The target is a DUF2508 domain-containing protein from Eubacteriales, and the chain shown may be one domain of a longer protein. The binder is a nanobody, a single antibody domain that recognizes its target mainly through three loops, CDR1, CDR2 and CDR3. Numbering runs sequentially along each chain as shown, so it does not follow antibody numbering schemes.

Target sequence: MRRKKDSLYQAKQELLREIEEVKTSLAIAHSNFDNVNDPDLVDSCIYEMTAIQYKYKYLLRRMRQFEGESTPMRSIR

Starting nanobody sequence: DVQLVESGGGLVQPGGSLRLSCAASGDTISGKYMGWYRQAPGKQRELVATIWSSGSTKYADSVKGRFTISRDNAKNTVYLQMNSLRPEDTAVYYCNALDFRGPILIGQYWGQGTLVTVSS

Here is the predicted structure of the unmutated complex.
């Protein structure tokens, strides 16, 4: 029978999958930049990499918040 | 972080030549992608030339055959040789550096620019 821990596990696994997909997209975008043939597309490649990195940063913040909610409370100030 | 300082701009007649320099400090340009952009008054900034860490180069169509980008990693400097200058080349020229860790862009840096005026 599923419990809250199983649901939390699945949510974390989905977030990890999204992070991996974004890392793959970034590697592809970087390769496109390295191999761009048309100089008019150089800036487009840079903007694409930048956009993907913003999503990557968002997902990392989601993972940190997810892990922080699962981390025992600290009493130290 | 890398600081970029352009120099070599000035006033030149049509058909003349200028050589721009971009001196870097604070970090090496070795391994970085370097570029020159320009912005004319009232216009959008545009790519002029770029040089990858491999030494591979690309040029805007408007400057092909007239401009040459080069890098000297030992002097930590990037150059733009500009020949057969035209009035439409008049702009502020900016040096740009992209720094990567794997596929991740970890920094983008700009110089303050150097003015090139091509006029009779």

The site lies on two helical stretches of the target and the short loop joining them, Val36 to Asp38. Its greasy surface comes from Leu26, Ala27, Phe33, Val36, Val42, Ile46 and Met49. Polar and acidic residues sit among these, including His30, Asp34, Asp40 and Asp43.

In the starting design, CDR3 covers much of the helical surface: binder Leu98 and Phe100 meet target Phe33, while Pro103 and Ile104 reach Leu26. Binder Tyr33 in CDR1 and Trp52 in CDR2 also lean on Phe33. Framework residues contribute at the edge, where binder Tyr37 hydrogen-bonds to target Asp43 and Leu47 rests against Val42.

Every structure and every outcome here is computed by a prediction model; no experiment has tested them. Each variant is compared with the best design so far, called the reference, which at first is the starting design.

## Tryptophan 52 to glycine

Trp52 sits in CDR2, where its large aromatic side chain covers target Phe33, Asp34 and Val36. The substitution removes that side chain entirely.

Computed scoring of tryptophan 52 to glycine against the target places it below the reference, which is unchanged. Gly52 has no reliably placed contacts in the model. The likely reason is the loss of aromatic surface over Phe33 and Val36, which glycine cannot replace.

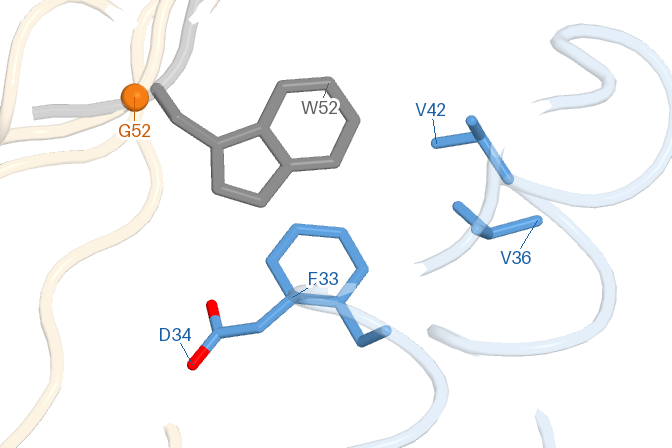
Close-up of tryptophan 52 to glycine, with the old side chain in gray, the new residue in orange and target Phe33, Asp34, Val36 and Val42 in blue. The close-ups each come from a single predicted structure, whose polar contacts are dashed; the text follows the consensus of the predictions, so the two can differ.

## Tyrosine 33 to lysine, with phenylalanine 100 to leucine

This variant carries two substitutions. Tyr33 in CDR1 contacts target Phe33, and Phe100 in CDR3 contacts target His30, Phe33 and Met49.

The predicted binding outcome for the pair, with the reference as the point of comparison, is a large loss, and the reference stays. Neither new side chain settles into a dependable position. Exchanging two aromatic residues for a charged chain and a smaller aliphatic one probably weakens the cover over Phe33, but the pair does not show which substitution costs more.

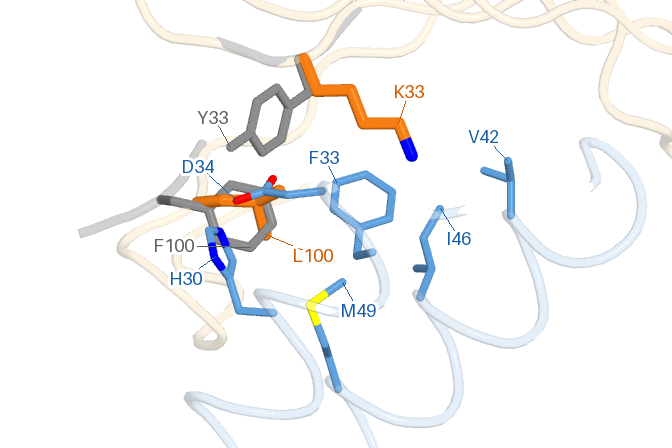
Close-up of tyrosine 33 to lysine and phenylalanine 100 to leucine, laid onto the earlier design's pose, with target His30, Phe33, Asp34, Val42, Ile46 and Met49.

## Lysine 58 to leucine

Lys58 lies in CDR2, beside the loop that joins the target's helical stretches. It makes only marginal contact with target Val36 and Asn37.

After lysine 58 to leucine, the predicted affinity for the target is higher. This variant becomes the reference. Leu58 now rests against Val36, Asn37 and Pro39. A plausible reason is that an uncharged, greasy side chain suits Val36 and Pro39 better than lysine does.

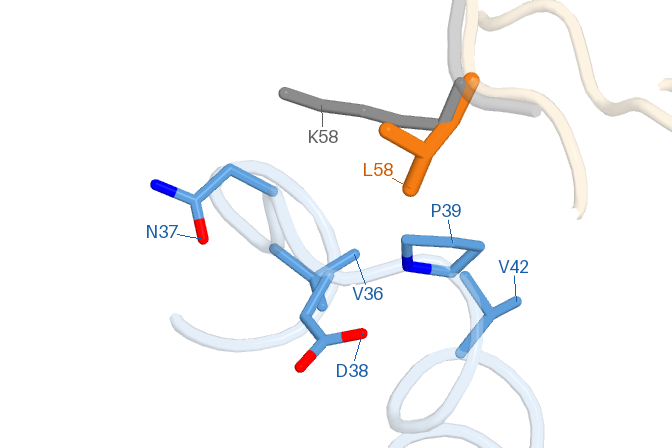
Close-up of lysine 58 to leucine, with target Val36, Asn37, Asp38, Pro39 and Val42.

## Tyrosine 59 to isoleucine

Tyr59 is next to the new Leu58, but it only grazes target Pro39. The substitution replaces an aromatic residue with a smaller, branched aliphatic one.

The variant is annotated as affinity-preserving by prediction: it comes out about level with the reference, which is kept. Ile59 also just grazes Pro39. With so little contact before or after, the side chain here probably matters little to the interface.

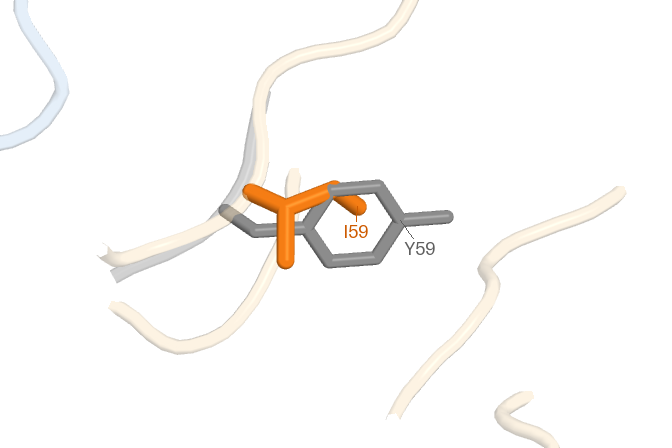
Close-up of tyrosine 59 to isoleucine, where no target residue is close enough to be drawn.

## Leucine 58 to arginine

This substitution returns to position 58, where Leu58 of the reference covers target Val36, Asn37 and Pro39. Arginine brings back a positive charge, on a longer side chain.

Computed scoring of leucine 58 to arginine places it below the reference, so leucine remains. The Arg58 side chain hydrogen-bonds to Asn37 and to the backbone of Val36, and it still lies against Asn37. It gives up the contacts with the Val36 and Pro39 side chains, however. The new polar contacts probably do not repay that lost greasy contact.

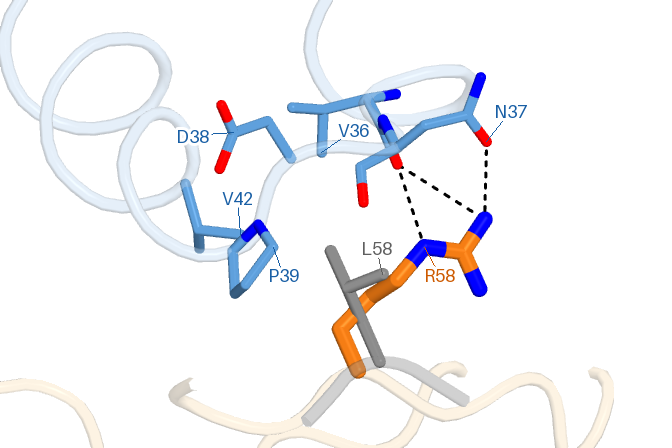
Close-up of leucine 58 to arginine, with target Val36, Asn37, Asp38, Pro39 and Val42.

## Glycine 102 to aspartate

Gly102 is in CDR3, close to target His30 but hardly in contact with it. The substitution adds a negatively charged side chain to a residue that had none.

The predicted binding outcome, with the reference as the point of comparison, is a loss, and glycine stays. Asp102 ends up near target Gln53 instead. Around it, Phe100 loses His30, and Pro103 trades Leu26 and His30 for Tyr56. Ile104 gains Leu60 and Ile106 gains Gln53. The added side chain may push CDR3 into a less favorable placement.

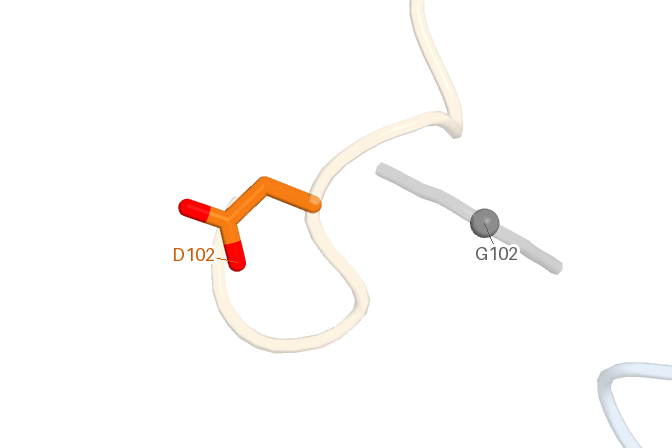
Close-up of glycine 102 to aspartate, with the old binder laid onto the new pose and no target residue close enough to be drawn.

## Tyrosine 33 to histidine

Tyr33 in CDR1 contacts target Phe33. Histidine keeps an aromatic ring but makes it smaller and more polar.

After tyrosine 33 to histidine, the predicted affinity for the target is higher, and this variant becomes the reference, with Leu58 retained. His33 still lies against Phe33. Elsewhere, the backbone of binder Gly102 gains a hydrogen bond to target His30, while Trp52 loses Asp34. Keeping an aromatic ring on Phe33 fits the result, but the contacts do not clearly explain why histidine improves on tyrosine.

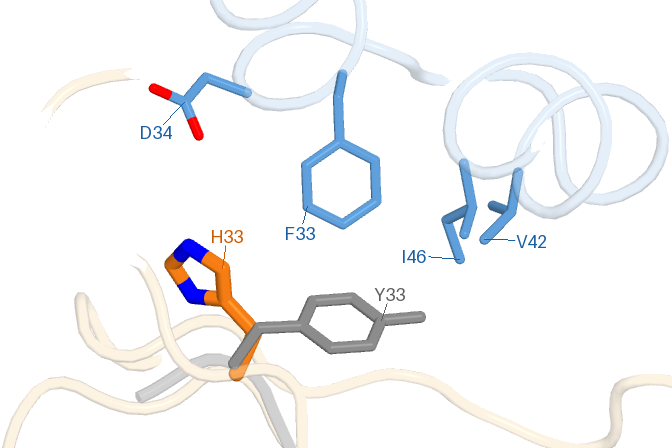
Close-up of tyrosine 33 to histidine, with target Phe33, Asp34, Val42 and Ile46.

## Phenylalanine 100 to alanine

Phe100 reaches from CDR3 to target His30, Phe33 and Met49. Alanine cuts this side chain down to a single methyl group.

The variant is annotated as affinity-lowering by prediction, and the reference keeps Phe100. Ala100 only brushes His30, and Pro103 loses His30 as well. Some contacts appear elsewhere: the Trp52 side chain hydrogen-bonds to the backbone of Phe33, Ile104 meets Tyr56 and Leu105 meets Thr50. These probably do not make up for the lost aromatic surface.

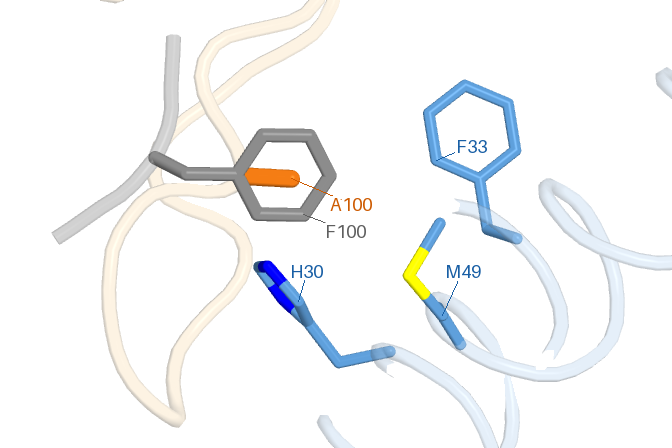
Close-up of phenylalanine 100 to alanine, with target His30, Phe33 and Met49.

## Leucine 98 to histidine, with glycine 102 to asparagine

Both substitutions fall in CDR3. Leu98 contacts target Phe33 and Ile46, while the backbone of Gly102 hydrogen-bonds to target His30.

Computed scoring of the pair against the target places it below the reference, which does not change. His98 keeps Ile46 but loses Phe33. Asn102 sits near Gln53 without the His30 hydrogen bond. Pro103 leaves His30 for Tyr56, which Ile104 also meets, and Ile106 gains Gln53. A more polar residue at 98 and a new side chain at 102 may both contribute, but their effects cannot be separated.

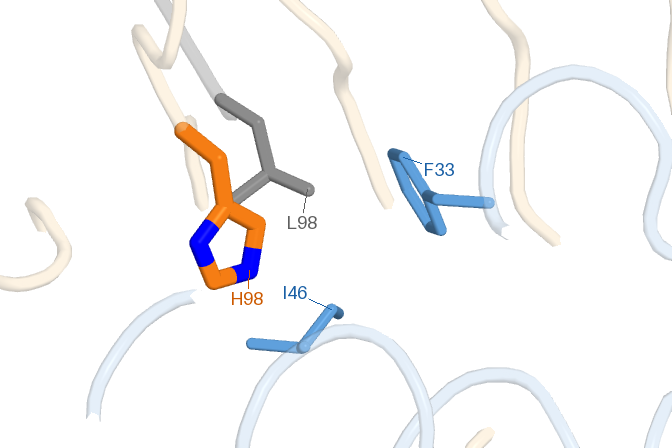
Close-up of leucine 98 to histidine, with target Phe33 and Ile46.

## Leucine 58 to phenylalanine, with leucine 98 to tyrosine

Here two leucines become aromatic. Leu58 covers target Val36, Asn37 and Pro39, and Leu98 covers Phe33 and Ile46.

The predicted binding outcome, with the reference as the point of comparison, is a large loss, so both leucines stay. Phe58 contacts Asn37, Asp38, Pro39 and Val42 but no longer Val36. Tyr98 keeps only Ile46, and Trp52 loses Phe33. The larger rings may disturb the fit around Phe33 and Val36, though the pair alone cannot assign the loss to either position.

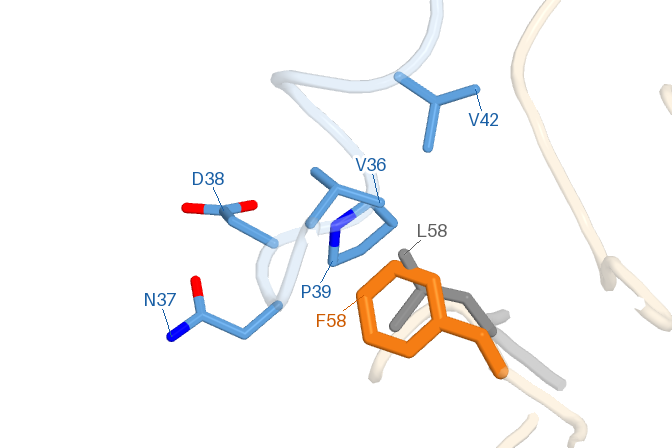
Close-up of leucine 58 to phenylalanine, with target Val36, Asn37, Asp38, Pro39 and Val42.

## Tyrosine 59 to leucine

Tyr59 still only grazes target Pro39. This substitution tests another aliphatic side chain there.

After tyrosine 59 to leucine, the predicted affinity for the target is about the same, and the reference keeps tyrosine. Leu59 makes the same marginal contact with Pro39. As with isoleucine, the likely reason is that this side chain takes little part in the interface.

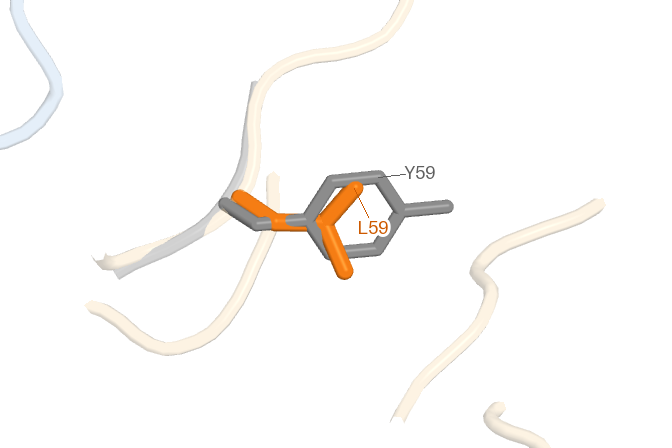
Close-up of tyrosine 59 to leucine, where no target residue is close enough to be drawn.

## Leucine 58 to phenylalanine

This variant makes the position 58 substitution alone, with Leu98 intact. Leu58 again starts from contacts with target Val36, Asn37 and Pro39.

It is annotated as strongly affinity-lowering by prediction, and leucine is retained. Phe58 meets Asn37, Asp38, Pro39 and Val42, the same set as in the paired variant. This substitution is therefore enough for a large predicted loss without any change at 98. The number of neighbors does not explain it; the aromatic ring may simply be too large to fit well here.

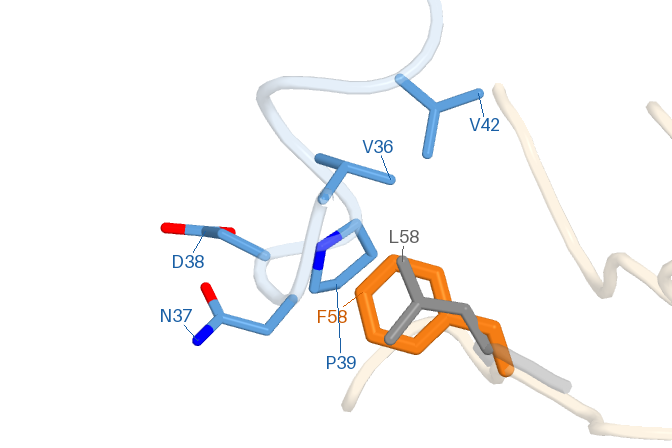
Close-up of leucine 58 to phenylalanine on its own, with target Val36, Asn37, Asp38, Pro39 and Val42.

## Leucine 58 to tyrosine

Tyrosine adds a hydroxyl group to the aromatic ring at position 58. It replaces the leucine that covers target Val36, Asn37 and Pro39.

Computed scoring of leucine 58 to tyrosine places it far below the reference, which still carries leucine. The model gives Tyr58 no dependable placement, so its contacts cannot be read. The result is consistent with a poor fit for large aromatic side chains at this position.

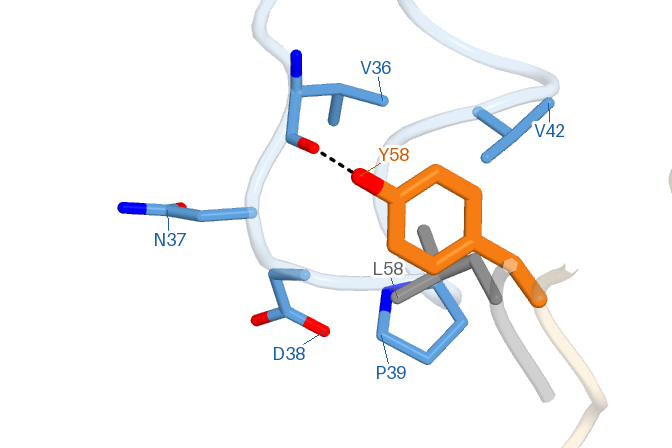
Close-up of leucine 58 to tyrosine, with target Val36, Asn37, Asp38, Pro39 and Val42.

## Leucine 98 to tyrosine, with phenylalanine 100 to arginine

Both CDR3 residues lie on the greasy surface: Leu98 against target Phe33 and Ile46, Phe100 against His30, Phe33 and Met49.

The predicted binding outcome, with the reference as the point of comparison, is a large loss, and the reference is unchanged. Arg100 forms a salt bridge with Asp34 and a hydrogen bond to His30, which it also lies against. Tyr98 contacts Met49. Neither residue now covers Phe33, and the backbone hydrogen bonds from Gly102 to His30 and from Leu105 to Gln53 disappear. Pro103 also loses His30, while Ile104 gains Tyr56 and Ile106 gains Gln53. The new polar contacts probably do not offset the lost cover, but the two substitutions remain unseparated.

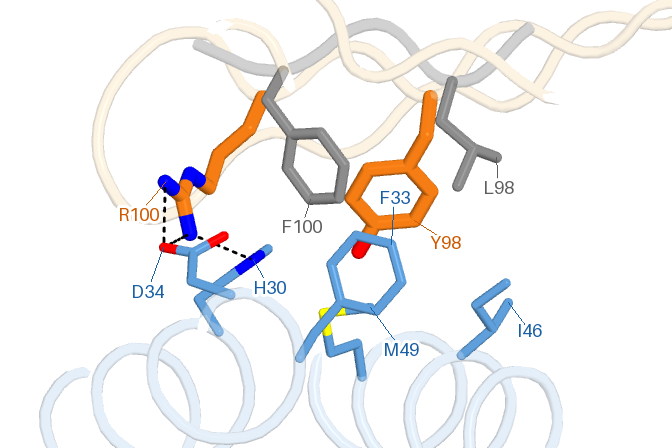
Close-up of leucine 98 to tyrosine and phenylalanine 100 to arginine, with target His30, Phe33, Asp34, Ile46 and Met49.

## Glycine 102 to leucine

Gly102 hydrogen-bonds to target His30 through its backbone. Leucine adds a greasy side chain with no charge.

After glycine 102 to leucine, the predicted affinity for the target is much lower, and glycine is kept. Leu102 barely reaches Leu26, the His30 hydrogen bond is gone, and Pro103 no longer meets His30. Since aspartate also fares worse here, added side-chain bulk is a likelier common problem than charge.

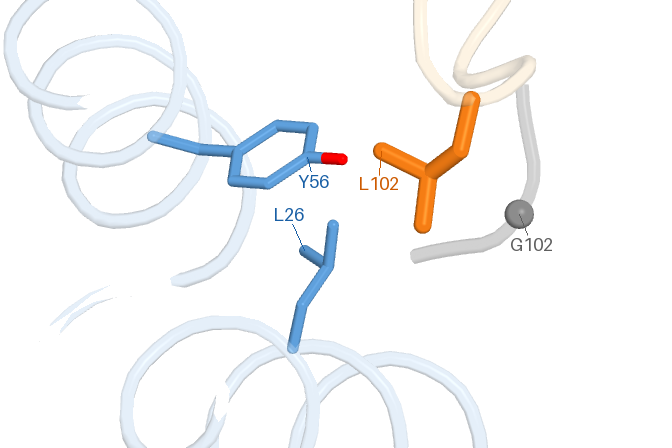
Close-up of glycine 102 to leucine, with the old binder laid onto the new pose and target Leu26 and Tyr56 drawn.

## Threonine 50 to isoleucine, with proline 103 to isoleucine

Binder Thr50 in CDR2 has no steady contact with the target. Pro103 in CDR3 touches target Leu26 and His30.

The variant is annotated as affinity-enhancing by prediction and becomes the reference. Ile50 now contacts Phe33, and Ile103 contacts Leu26, Ala27 and His30. The hydrogen bond from the Gly102 backbone to His30 is lost. More greasy contact at both positions is a reasonable explanation, but the gain belongs to the pair and cannot be divided between them.

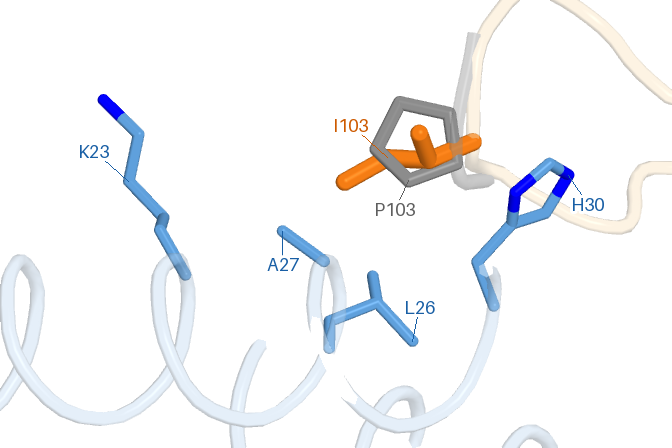
Close-up of proline 103 to isoleucine, with target Lys23, Leu26, Ala27 and His30.

## The overall best design

The last variant is the overall best, with a predicted affinity far above that of the starting design. It combines His33, Ile50, Leu58 and Ile103, and its modelled interface is confident.

Final nanobody sequence: DVQLVESGGGLVQPGGSLRLSCAASGDTISGKHMGWYRQAPGKQRELVAIIWSSGSTLYADSVKGRFTISRDNAKNTVYLQMNSLRPEDTAVYYCNALDFRGIILIGQYWGQGTLVTVSS

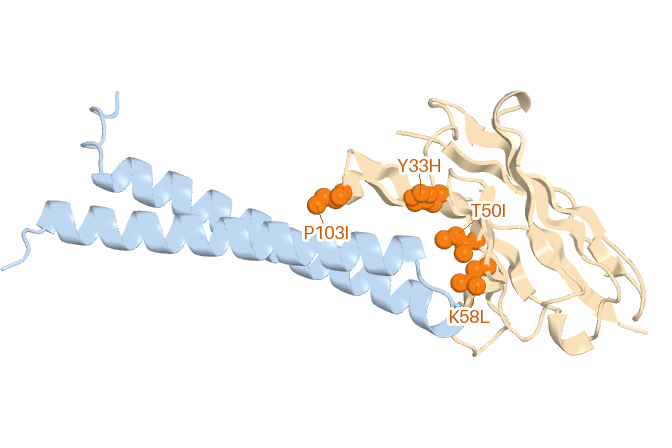
The whole final complex, with the target in pale blue, the binder in pale orange and the side chains that differ from the start as orange spheres.

## What this target wants from a binder

The predictions favor a greasy, well-fitted surface centered on target Phe33. Trp52 and Phe100 supply aromatic cover there, and cutting either back to glycine or alanine is predicted to weaken binding. His33 is favored over tyrosine. Lysine at 33 appears only in a losing pair, so its own effect is unknown.

Position 58 has the clearest preference. Leucine suits the patch formed by Val36, Asn37 and Pro39, while lysine and arginine do worse and phenylalanine and tyrosine do much worse. Leu98 is best kept, although its replacements were tried only alongside other substitutions.

Position 102 favors glycine: aspartate and leucine each lower the prediction, and asparagine does so in a pair. Its hydrogen bond to His30 is not essential, since the best design lacks it. Isoleucines at 50 and 103 are favored together, and position 59 tolerates tyrosine, isoleucine or leucine.

The main things to avoid are large rings at 58, side chains at 102, and polar contacts bought by uncovering the greasy surface. Binder Asp61 lies near target Asp40, a pairing of like charges that remains untested.